A binder for this site on the SPX domain-containing protein from Spizellomyces faced a problem of mixed chemistry. The surface was largely helical, and its aromatic and aliphatic side chains lay among amides and charged groups. Any partner had to cover the nonpolar parts while accommodating polar neighbors that would otherwise be satisfied by water.

The target sequence, possibly a single domain of the protein, was: MKFAQHLQEKRHTPWLQYYTDYKELKKVLKRLEKEHKTHSQTFPILDSLPPATRFTHKAIQDEFFNQLEQEVDKVEWFYLVILEKVQKQCQEVMANWFWATHHRPHHAHHQDTAPSPPPSLISHHLHNLLTTITRMQANFLPLNRLAIAKILKKHDKLESTHGGAATKQAMVERIRQHRRFWDADELNKVAADVKSFRWELNKARIRLESDSVL

The starting design was a 66-residue minibinder: MKELLEELKKNFKNASPIKRKSTKKYYDMAVEIVEKKGVEEDERFAEIFLRFQNRLLIQPDFKESL

Here is the predicted structure of the unmutated complex.
Amino acid sequence: MKFAQHLQEKRHTPWLQYYTDYKELKKVLKRLEKEHKTHSQTFPILDSLPPATRFTHKAIQDEFFNQLEQEVDKVEWFYLVILEKVQKQCQEVMANWFWATHHRPHHAHHQDTAPSPPPSLISHHLHNLLTTITRMQANFLPLNRLAIAKILKKHDKLESTHGGAATKQAMVERIRQHRRFWDADELNKVAADVKSFRWELNKARIRLESDSVL
Amino acid sequence: MKELLEELKKNFKNASPIKRKSTKKYYDMAVEIVEKKGVEEDERFAEIFLRFQNRLLIQPDFKESL
Repeated sequence: MKFAQHLQEKRHTPWLQYYTDYKELKKVLKRLEKEHKTHSQTFPILDSLPPATRFTHKAIQDEFFNQLEQEVDKVEWFYLVILEKVQKQCQEVMANWFWATHHRPHHAHHQDTAPSPPPSLISHHLHNLLTTITRMQANFLPLNRLAIAKILKKHDKLESTHGGAATKQAMVERIRQHRRFWDADELNKVAADVKSFRWELNKARIRLESDSVL
Repeated sequence: MKELLEELKKNFKNASPIKRKSTKKYYDMAVEIVEKKGVEEDERFAEIFLRFQNRLLIQPDFKESL
């Protein structure tokens, strides 16, 4: 299976526009390959010089890394948008649990008969929250990391043929240090909190059923 | 739990004005939870909530990450 076809088949359709555009980055690398061929054919005596000495090579290589940075920034932006959304939803679910179960003031101006969120609604919100988090953790983030690593490997393979230096390891490390989506520590911690809260909710429900007080 | 509340008060005081405004509702709830008697059955829920709130208050703002 071709790598580009594999990415397309696995992407989550509602988020399609936010994934790394591997095909567009690959088109820039094809133009870089064509520049090498044109130079070798036009100036064979100068072909022994490093590619970095050519303005035409530098311009296309700068375009590649600029487009890669734009794709990395797009992925980072979407990660932070989803992270903020799930963090706010997590706050709300936890707060509503306390209001619904045990922490209403006795002297509240509201009637005691005011509707509480039903337990199935809280469980439904937890499920939806975990579904979104899991989709980020298992699909969006791994596919984008893979696409970025693969396109950098492709760039380095092309450039090594013409005496260029490898860039993948340094570029991945730069992304990891300066972009939060790469390790996704914040999202992983939200996932852990949501799972812990669901575990405590399930224990509380089981205890109530066992006591026959329901 | 008292230590988590003290940490929360410190982090809330030090948070940006925008973050304080957006978290005020949940901060007030966290203070109420810890200061009310009879929270023992909910102690584990409260710990998760307080740790979560503390983490939100200290992380960089969305715009600052871009």

All structures were computed, and every effect on binding was inferred from a prediction model's assessment of the interface rather than measured. Changes were made only to the binder, each time on the best design so far.

The first design changed arginine 55 to glutamine. This arginine, on the binder's third helix, lay against the target's Lys189 and formed a salt bridge with Asp193. Predicted binding was sharply reduced, and the model could not place the binder reliably. Glutamine is shorter and neutral, so loss of the ion pair was a likely cause.

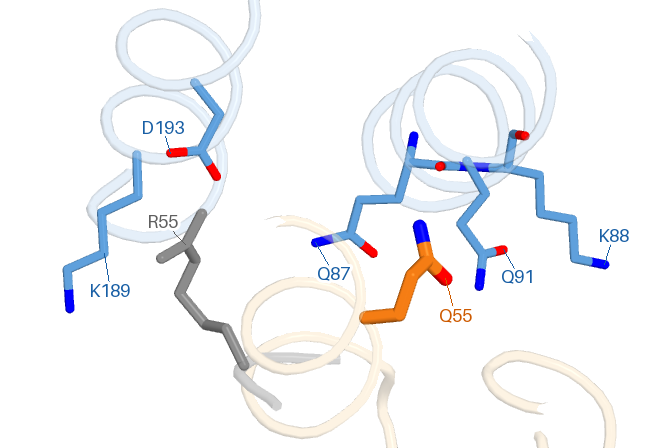
Arginine 55 to glutamine, overlaid on the earlier pose near target Lys189 and Asp193, with the old side chain gray, the new one orange and target residues blue. Throughout, dashed lines are the polar contacts of just the one model drawn; the text goes by what most predictions agree on, which may be fewer bonds.

The next design combined methionine 29 to glutamate, glutamate 32 to leucine, arginine 44 to leucine and leucine 66 to lysine. On the target, Met29 had contacted Ala95 and Trp99, Glu32 had grazed His103 and Pro105, Arg44 had rested on Glu200 near the like-charged Lys203, and Leu66 had covered Trp77 and Leu80. The set was predicted to destabilize the complex severely, leaving no dependable arrangement. Putting charges on two nonpolar patches may have been costly, although no single change could be blamed.

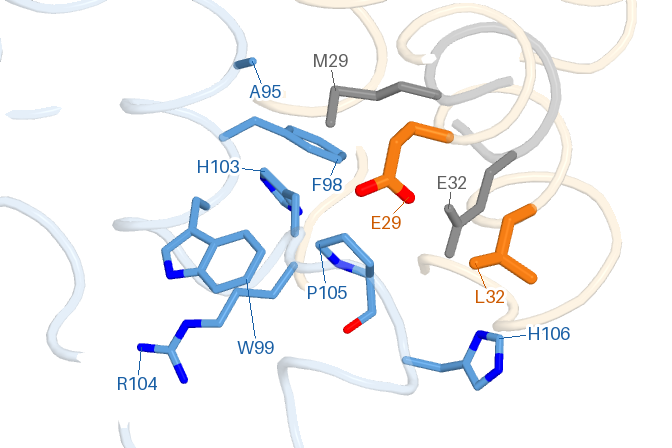
Methionine 29 to glutamate and glutamate 32 to leucine, with target Ala95, Trp99, His103 and Pro105.

Phenylalanine 62, in the binder's C-terminal tail against the target's Leu80 and Val81, was then changed to leucine. By the model, this design was far less likely to bind, and its position was uncertain. Leucine is also hydrophobic, which suggested that the patch needed the ring's reach or flat face.

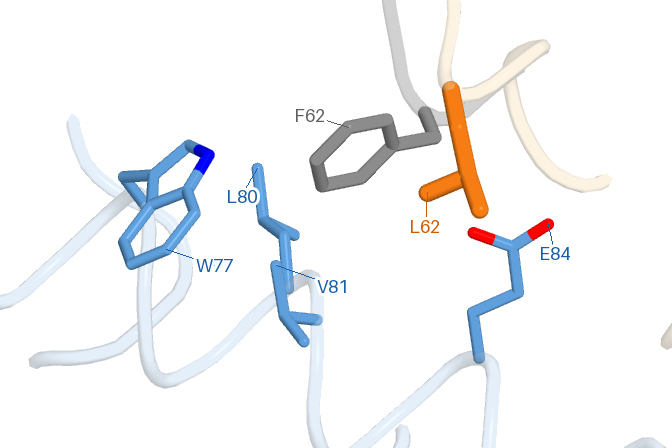
Phenylalanine 62 to leucine, overlaid on the earlier pose near target Trp77, Leu80 and Val81.

Another design changed phenylalanine 52 to leucine on the third helix, where the ring sat among the target's Gln87, Cys90, Gln91, Met94, Val190 and Asp193. Predicted binding fell steeply, with no trustworthy complex. The ring had spanned two target helices, and a smaller side chain probably left that space underfilled.

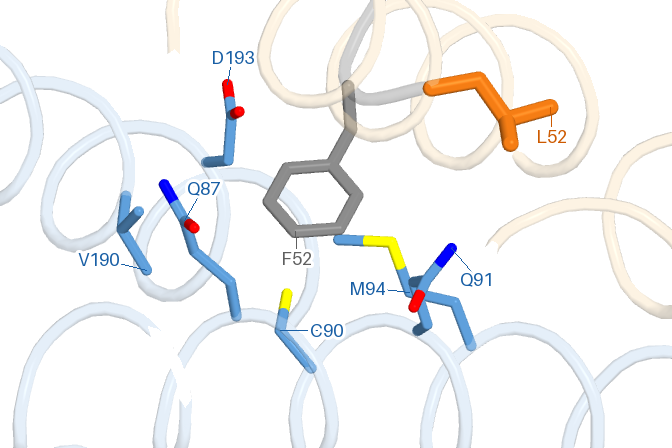
Phenylalanine 52 to leucine, overlaid on the earlier pose among target Cys90, Met94 and Val190.

Just beyond that helix, glutamine 59, which hydrogen-bonded to the target's Gln87, was changed to arginine. This was predicted to destabilize the complex. The arginine kept the hydrogen bond, contacted Leu83 and made a salt bridge with Glu84, but it also approached the target's positive Arg180. The binder's Phe49 gained contact with Ala95, while its Ser65 lost Arg180 and its Leu66 lost Leu80. Repulsion and a loosened tail may have outweighed the new ion pair.

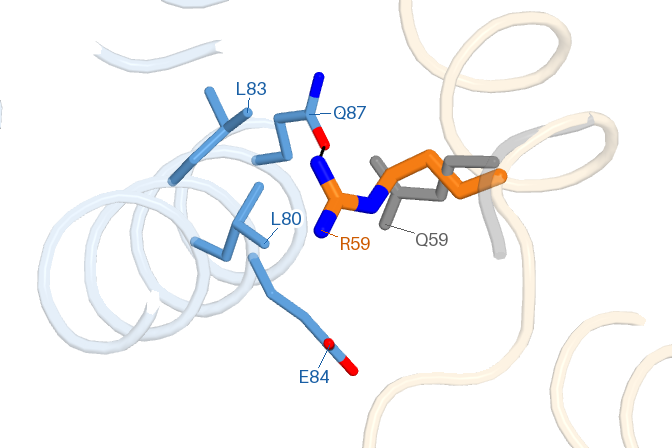
Glutamine 59 to arginine, with the old binder overlaid on the new pose near target Leu83, Glu84 and Gln87.

On the second helix, isoleucine 33, which leaned on the target's Phe98, was changed to leucine. The model rated binding much less likely and settled on no clear placement. Because the two residues are isomers, the position of the branch may have mattered, either against Phe98 or within the binder's fold.

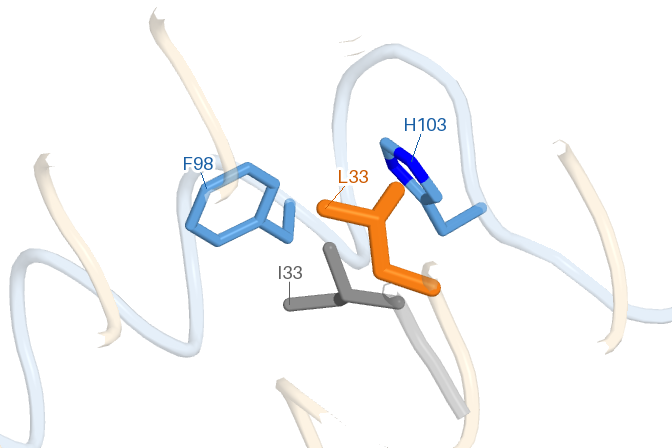
Isoleucine 33 to leucine, overlaid on the earlier pose near target Phe98 and His103.

Phenylalanine 45 to aspartate altered a third-helix residue surrounded by the target's Trp97, Phe98, Phe197, Glu200 and Leu201. A large destabilization was predicted, and no reliable pose emerged. A short carboxylate would presumably fill this aromatic pocket poorly, pay to shed its water and repel Glu200.

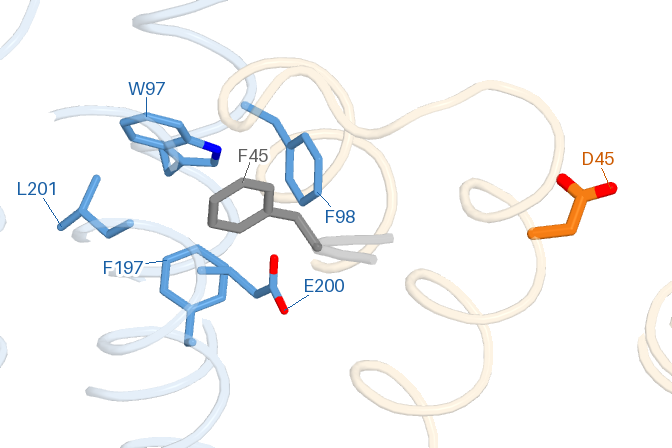
Phenylalanine 45 to aspartate, overlaid on the earlier pose among target Trp97, Phe98, Phe197 and Glu200.

On the same helix, glutamate 47, which had no persistent contact with the target, was changed to valine. Predicted binding was greatly improved, and this became the best design so far. The valine did not engage the target either. Elsewhere, the binder's Phe49 gained Ala95 and its Phe62 gained Glu84, while its Ile48 lost Met94 and its Ser65 lost Arg180. These small shifts did not explain the gain, which may have arisen within the binder's own fold.

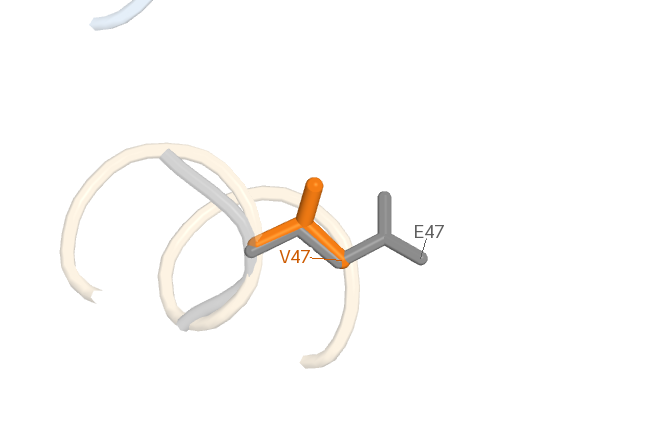
Glutamate 47 to valine, with no target residue close enough to draw.

With Val47 carried forward, serine 22 was changed to alanine at a second-helix position clear of the target. Predicted binding was essentially unchanged. Alanine generally favors helices, but it made no contact and brought no evident benefit.

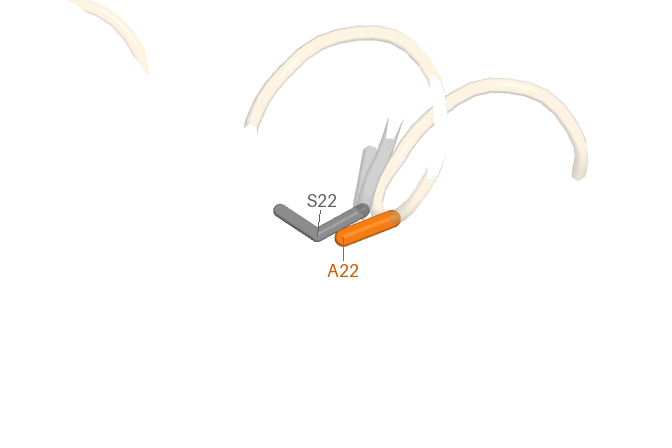
Serine 22 to alanine, with no target residue close enough to draw.

Further along that helix, lysine 36, which only brushed the target's His103, was changed to serine. The design was about as likely to bind, by the model. Serine made no lasting contact, and the binder's Phe62 traded Glu84 for Trp77. The lysine had apparently contributed little.

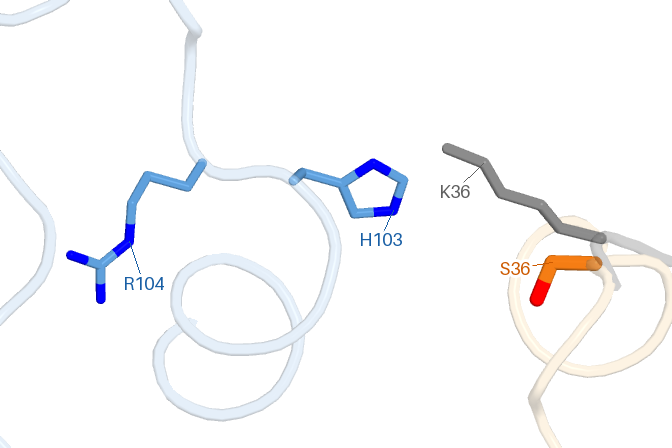
Lysine 36 to serine, near target His103 and Arg104.

Lysine 36 to serine was next joined by lysine 37 to serine, leucine 56 to isoleucine and proline 60 to lysine. The loop residue Lys37 had lain off the interface, Leu56 had touched the target's Gln87, and Pro60 had rested on its Arg180 with a backbone hydrogen bond. Predicted binding held level. The serines stayed clear of the target, Ile56 retained Gln87, and Lys60 lost the packing but kept the hydrogen bond, plausibly because that bond needed no particular side chain.

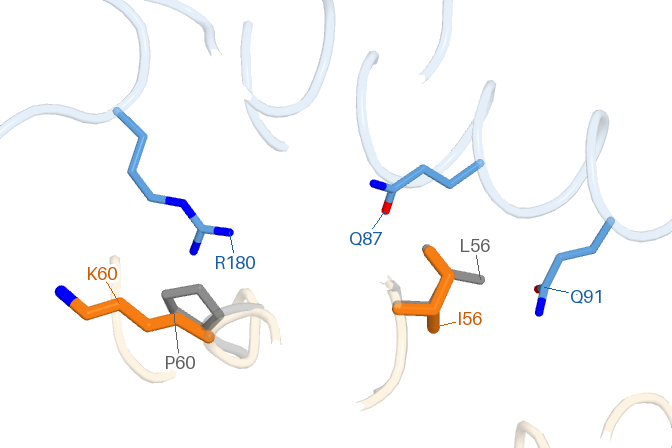
Leucine 56 to isoleucine and proline 60 to lysine, with target Gln87, Gln91 and Arg180.

A further design combined tyrosine 26 to tryptophan, glutamate 32 to tryptophan, isoleucine 33 to leucine and phenylalanine 52 to valine. Tyr26 had lain across the target's Gln91, Glu92 and Ala95, Glu32 had lacked a regular partner, Ile33 had met Phe98, and Phe52 had filled the space beside Met94. The complex was predicted to be far less stable and could not be modelled confidently. Leu33 and a smaller residue at position 52 had each been damaging alone, so the tryptophans could not be judged.

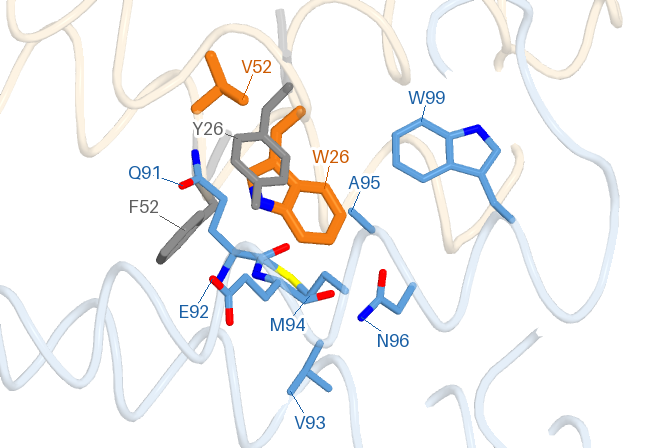
Phenylalanine 52 to valine and tyrosine 26 to tryptophan, overlaid on the earlier pose near target Gln91, Met94 and Ala95.

Isoleucine 18, on the second helix and away from the target, was changed to glutamate. The model found no appreciable difference in binding. The glutamate also made no contact, and the binder's Phe62 slipped off Glu84, a contact that seemed dispensable.

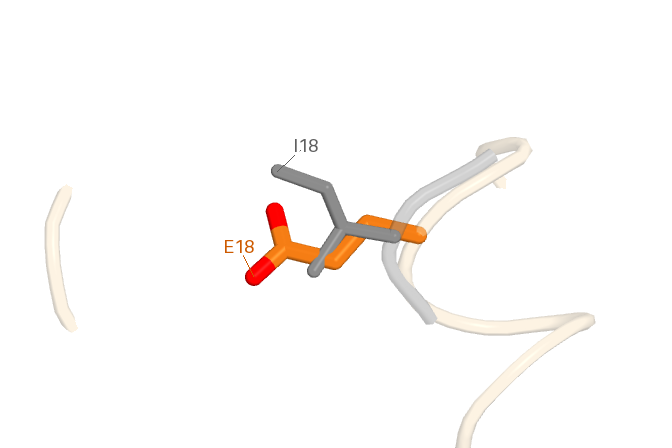
Isoleucine 18 to glutamate, with no target residue close enough to draw.

Arginine 55 was then changed to alanine. In the best design so far, it hydrogen-bonded to the backbone of the target's Lys189 as well as pairing with Asp193. Binding became far less likely, by the model, and the pose was unresolved. As with glutamine, the missing long, positive side chain was the probable cause.

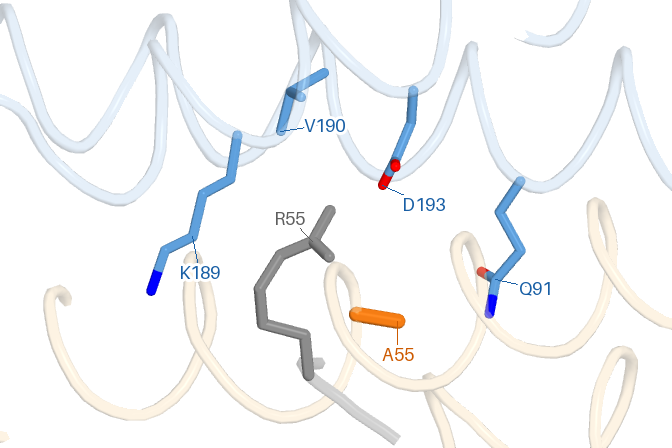
Arginine 55 to alanine, overlaid on the earlier pose near target Lys189 and Asp193.

Isoleucine 58 to lysine placed a charge near the end of the third helix, where the old residue had no consistent target partner. Predicted binding stayed much the same. The lysine found no partner either, and the binder's Phe49 lost Ala95 at no apparent cost.

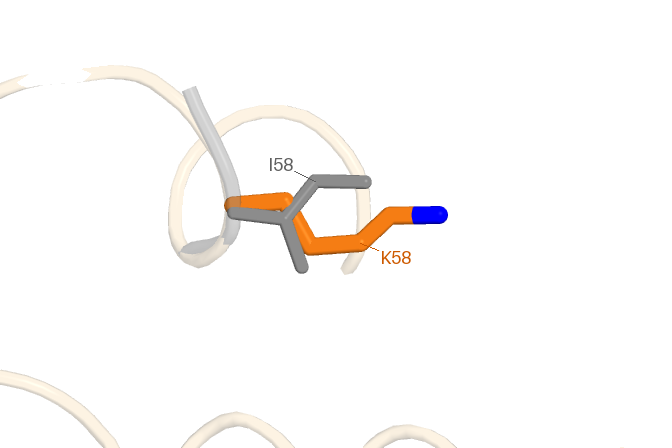
Isoleucine 58 to lysine, with no target residue close enough to draw.

Isoleucine 33 to valine, phenylalanine 52 to glutamine, arginine 55 to alanine and proline 60 to leucine were made together. The old residues had engaged the target around Phe98, Met94, Asp193 and Arg180, respectively. This combination was predicted to destabilize the complex greatly, and no credible placement remained. Ala55 alone had caused such a loss, which left the other contributions unknown.

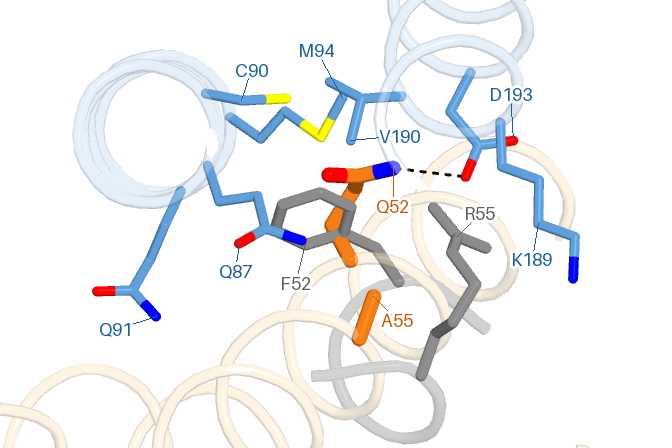
Phenylalanine 52 to glutamine and arginine 55 to alanine, with target Met94, Lys189, Val190 and Asp193.

In the loop before the third helix, aspartate 42, which touched and hydrogen-bonded to the target's His102, was changed to asparagine. Predicted binding barely moved. The asparagine lost the hydrogen bond but lay against both His102 and Trp97, suggesting that the charge was not essential.

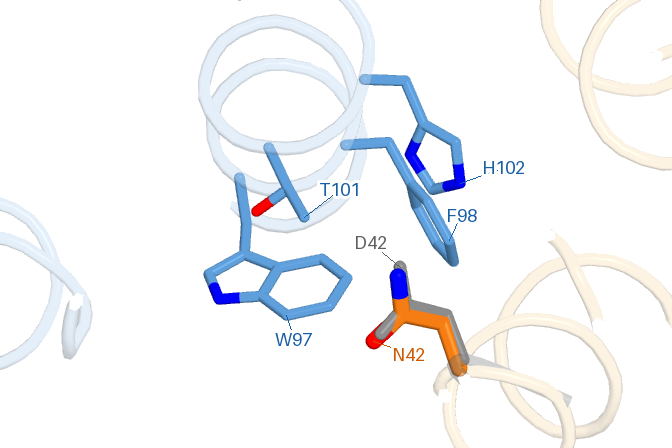
Aspartate 42 to asparagine, near target Trp97 and His102.

Isoleucine 18 to glutamate and isoleucine 58 to lysine were then combined with two loop changes, lysine 37 to glycine and glutamate 40 to aspartate. None of the old residues had held a target contact. The set was predicted to stabilize the complex and became the best design so far. The new residues also stayed off the interface, while the binder's Phe62 exchanged Glu84 for Trp77 and its Glu64 reached Val81. Glycine and aspartate suit turns and may have eased the loop, but neither was tested alone, and the contacts offered no clear explanation.

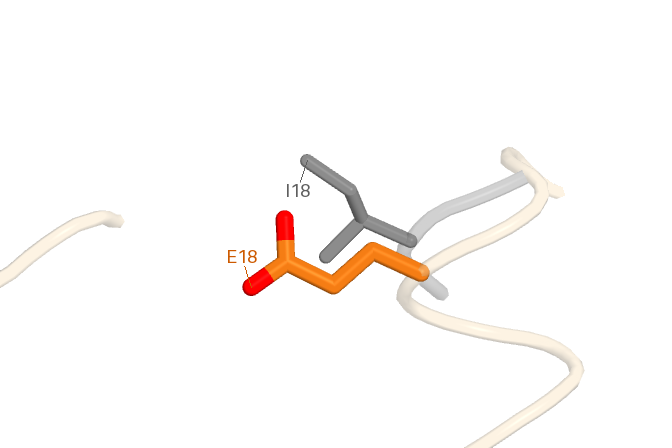
Isoleucine 18 to glutamate, with no target residue close enough to draw.

That design was the best overall, carrying Glu18, Gly37, Asp40, Val47 and Lys58. Its interface was modelled with confidence, and it was predicted to be far more likely to bind than the start.

Its sequence was: MKELLEELKKNFKNASPEKRKSTKKYYDMAVEIVEKGGVDEDERFAVIFLRFQNRLLKQPDFKESL

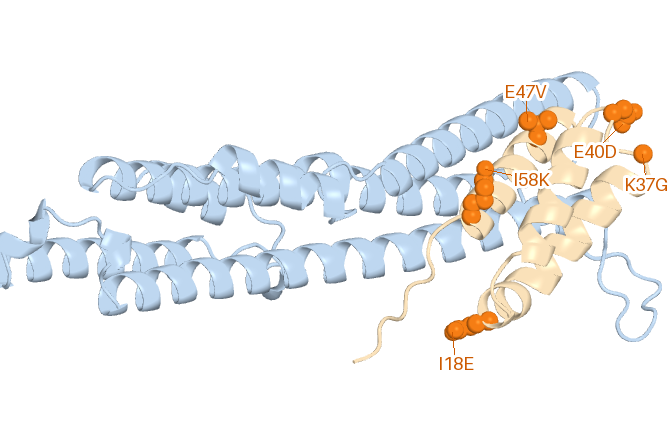
The final complex, with the target pale blue, the binder pale orange and side chains that differ from the start as orange spheres.

Taken together, the predictions favored aromatic rings at three binder positions: Phe45 among the target's Trp97, Phe98 and Phe197, Phe52 between its Met94 and Val190, and Phe62 over its Leu80 and Val81. They also favored Arg55 opposite the target's Asp193, Ile33 against its Phe98, and glutamine rather than arginine at position 59. The binder's Tyr26, Met29, Ile48, Phe49 and Gln53 contributed further contacts, though none was tested alone. The changes to avoid were shrinking the rings at 52 and 62, burying an acid at 45, removing the arginine at 55 and assuming leucine could replace isoleucine at 33. Positions 42, 56 and 60 accepted the alternatives in designs that left the main anchors intact. The predicted gains came from preserving those anchors and changing residues off the interface, most clearly with valine at position 47.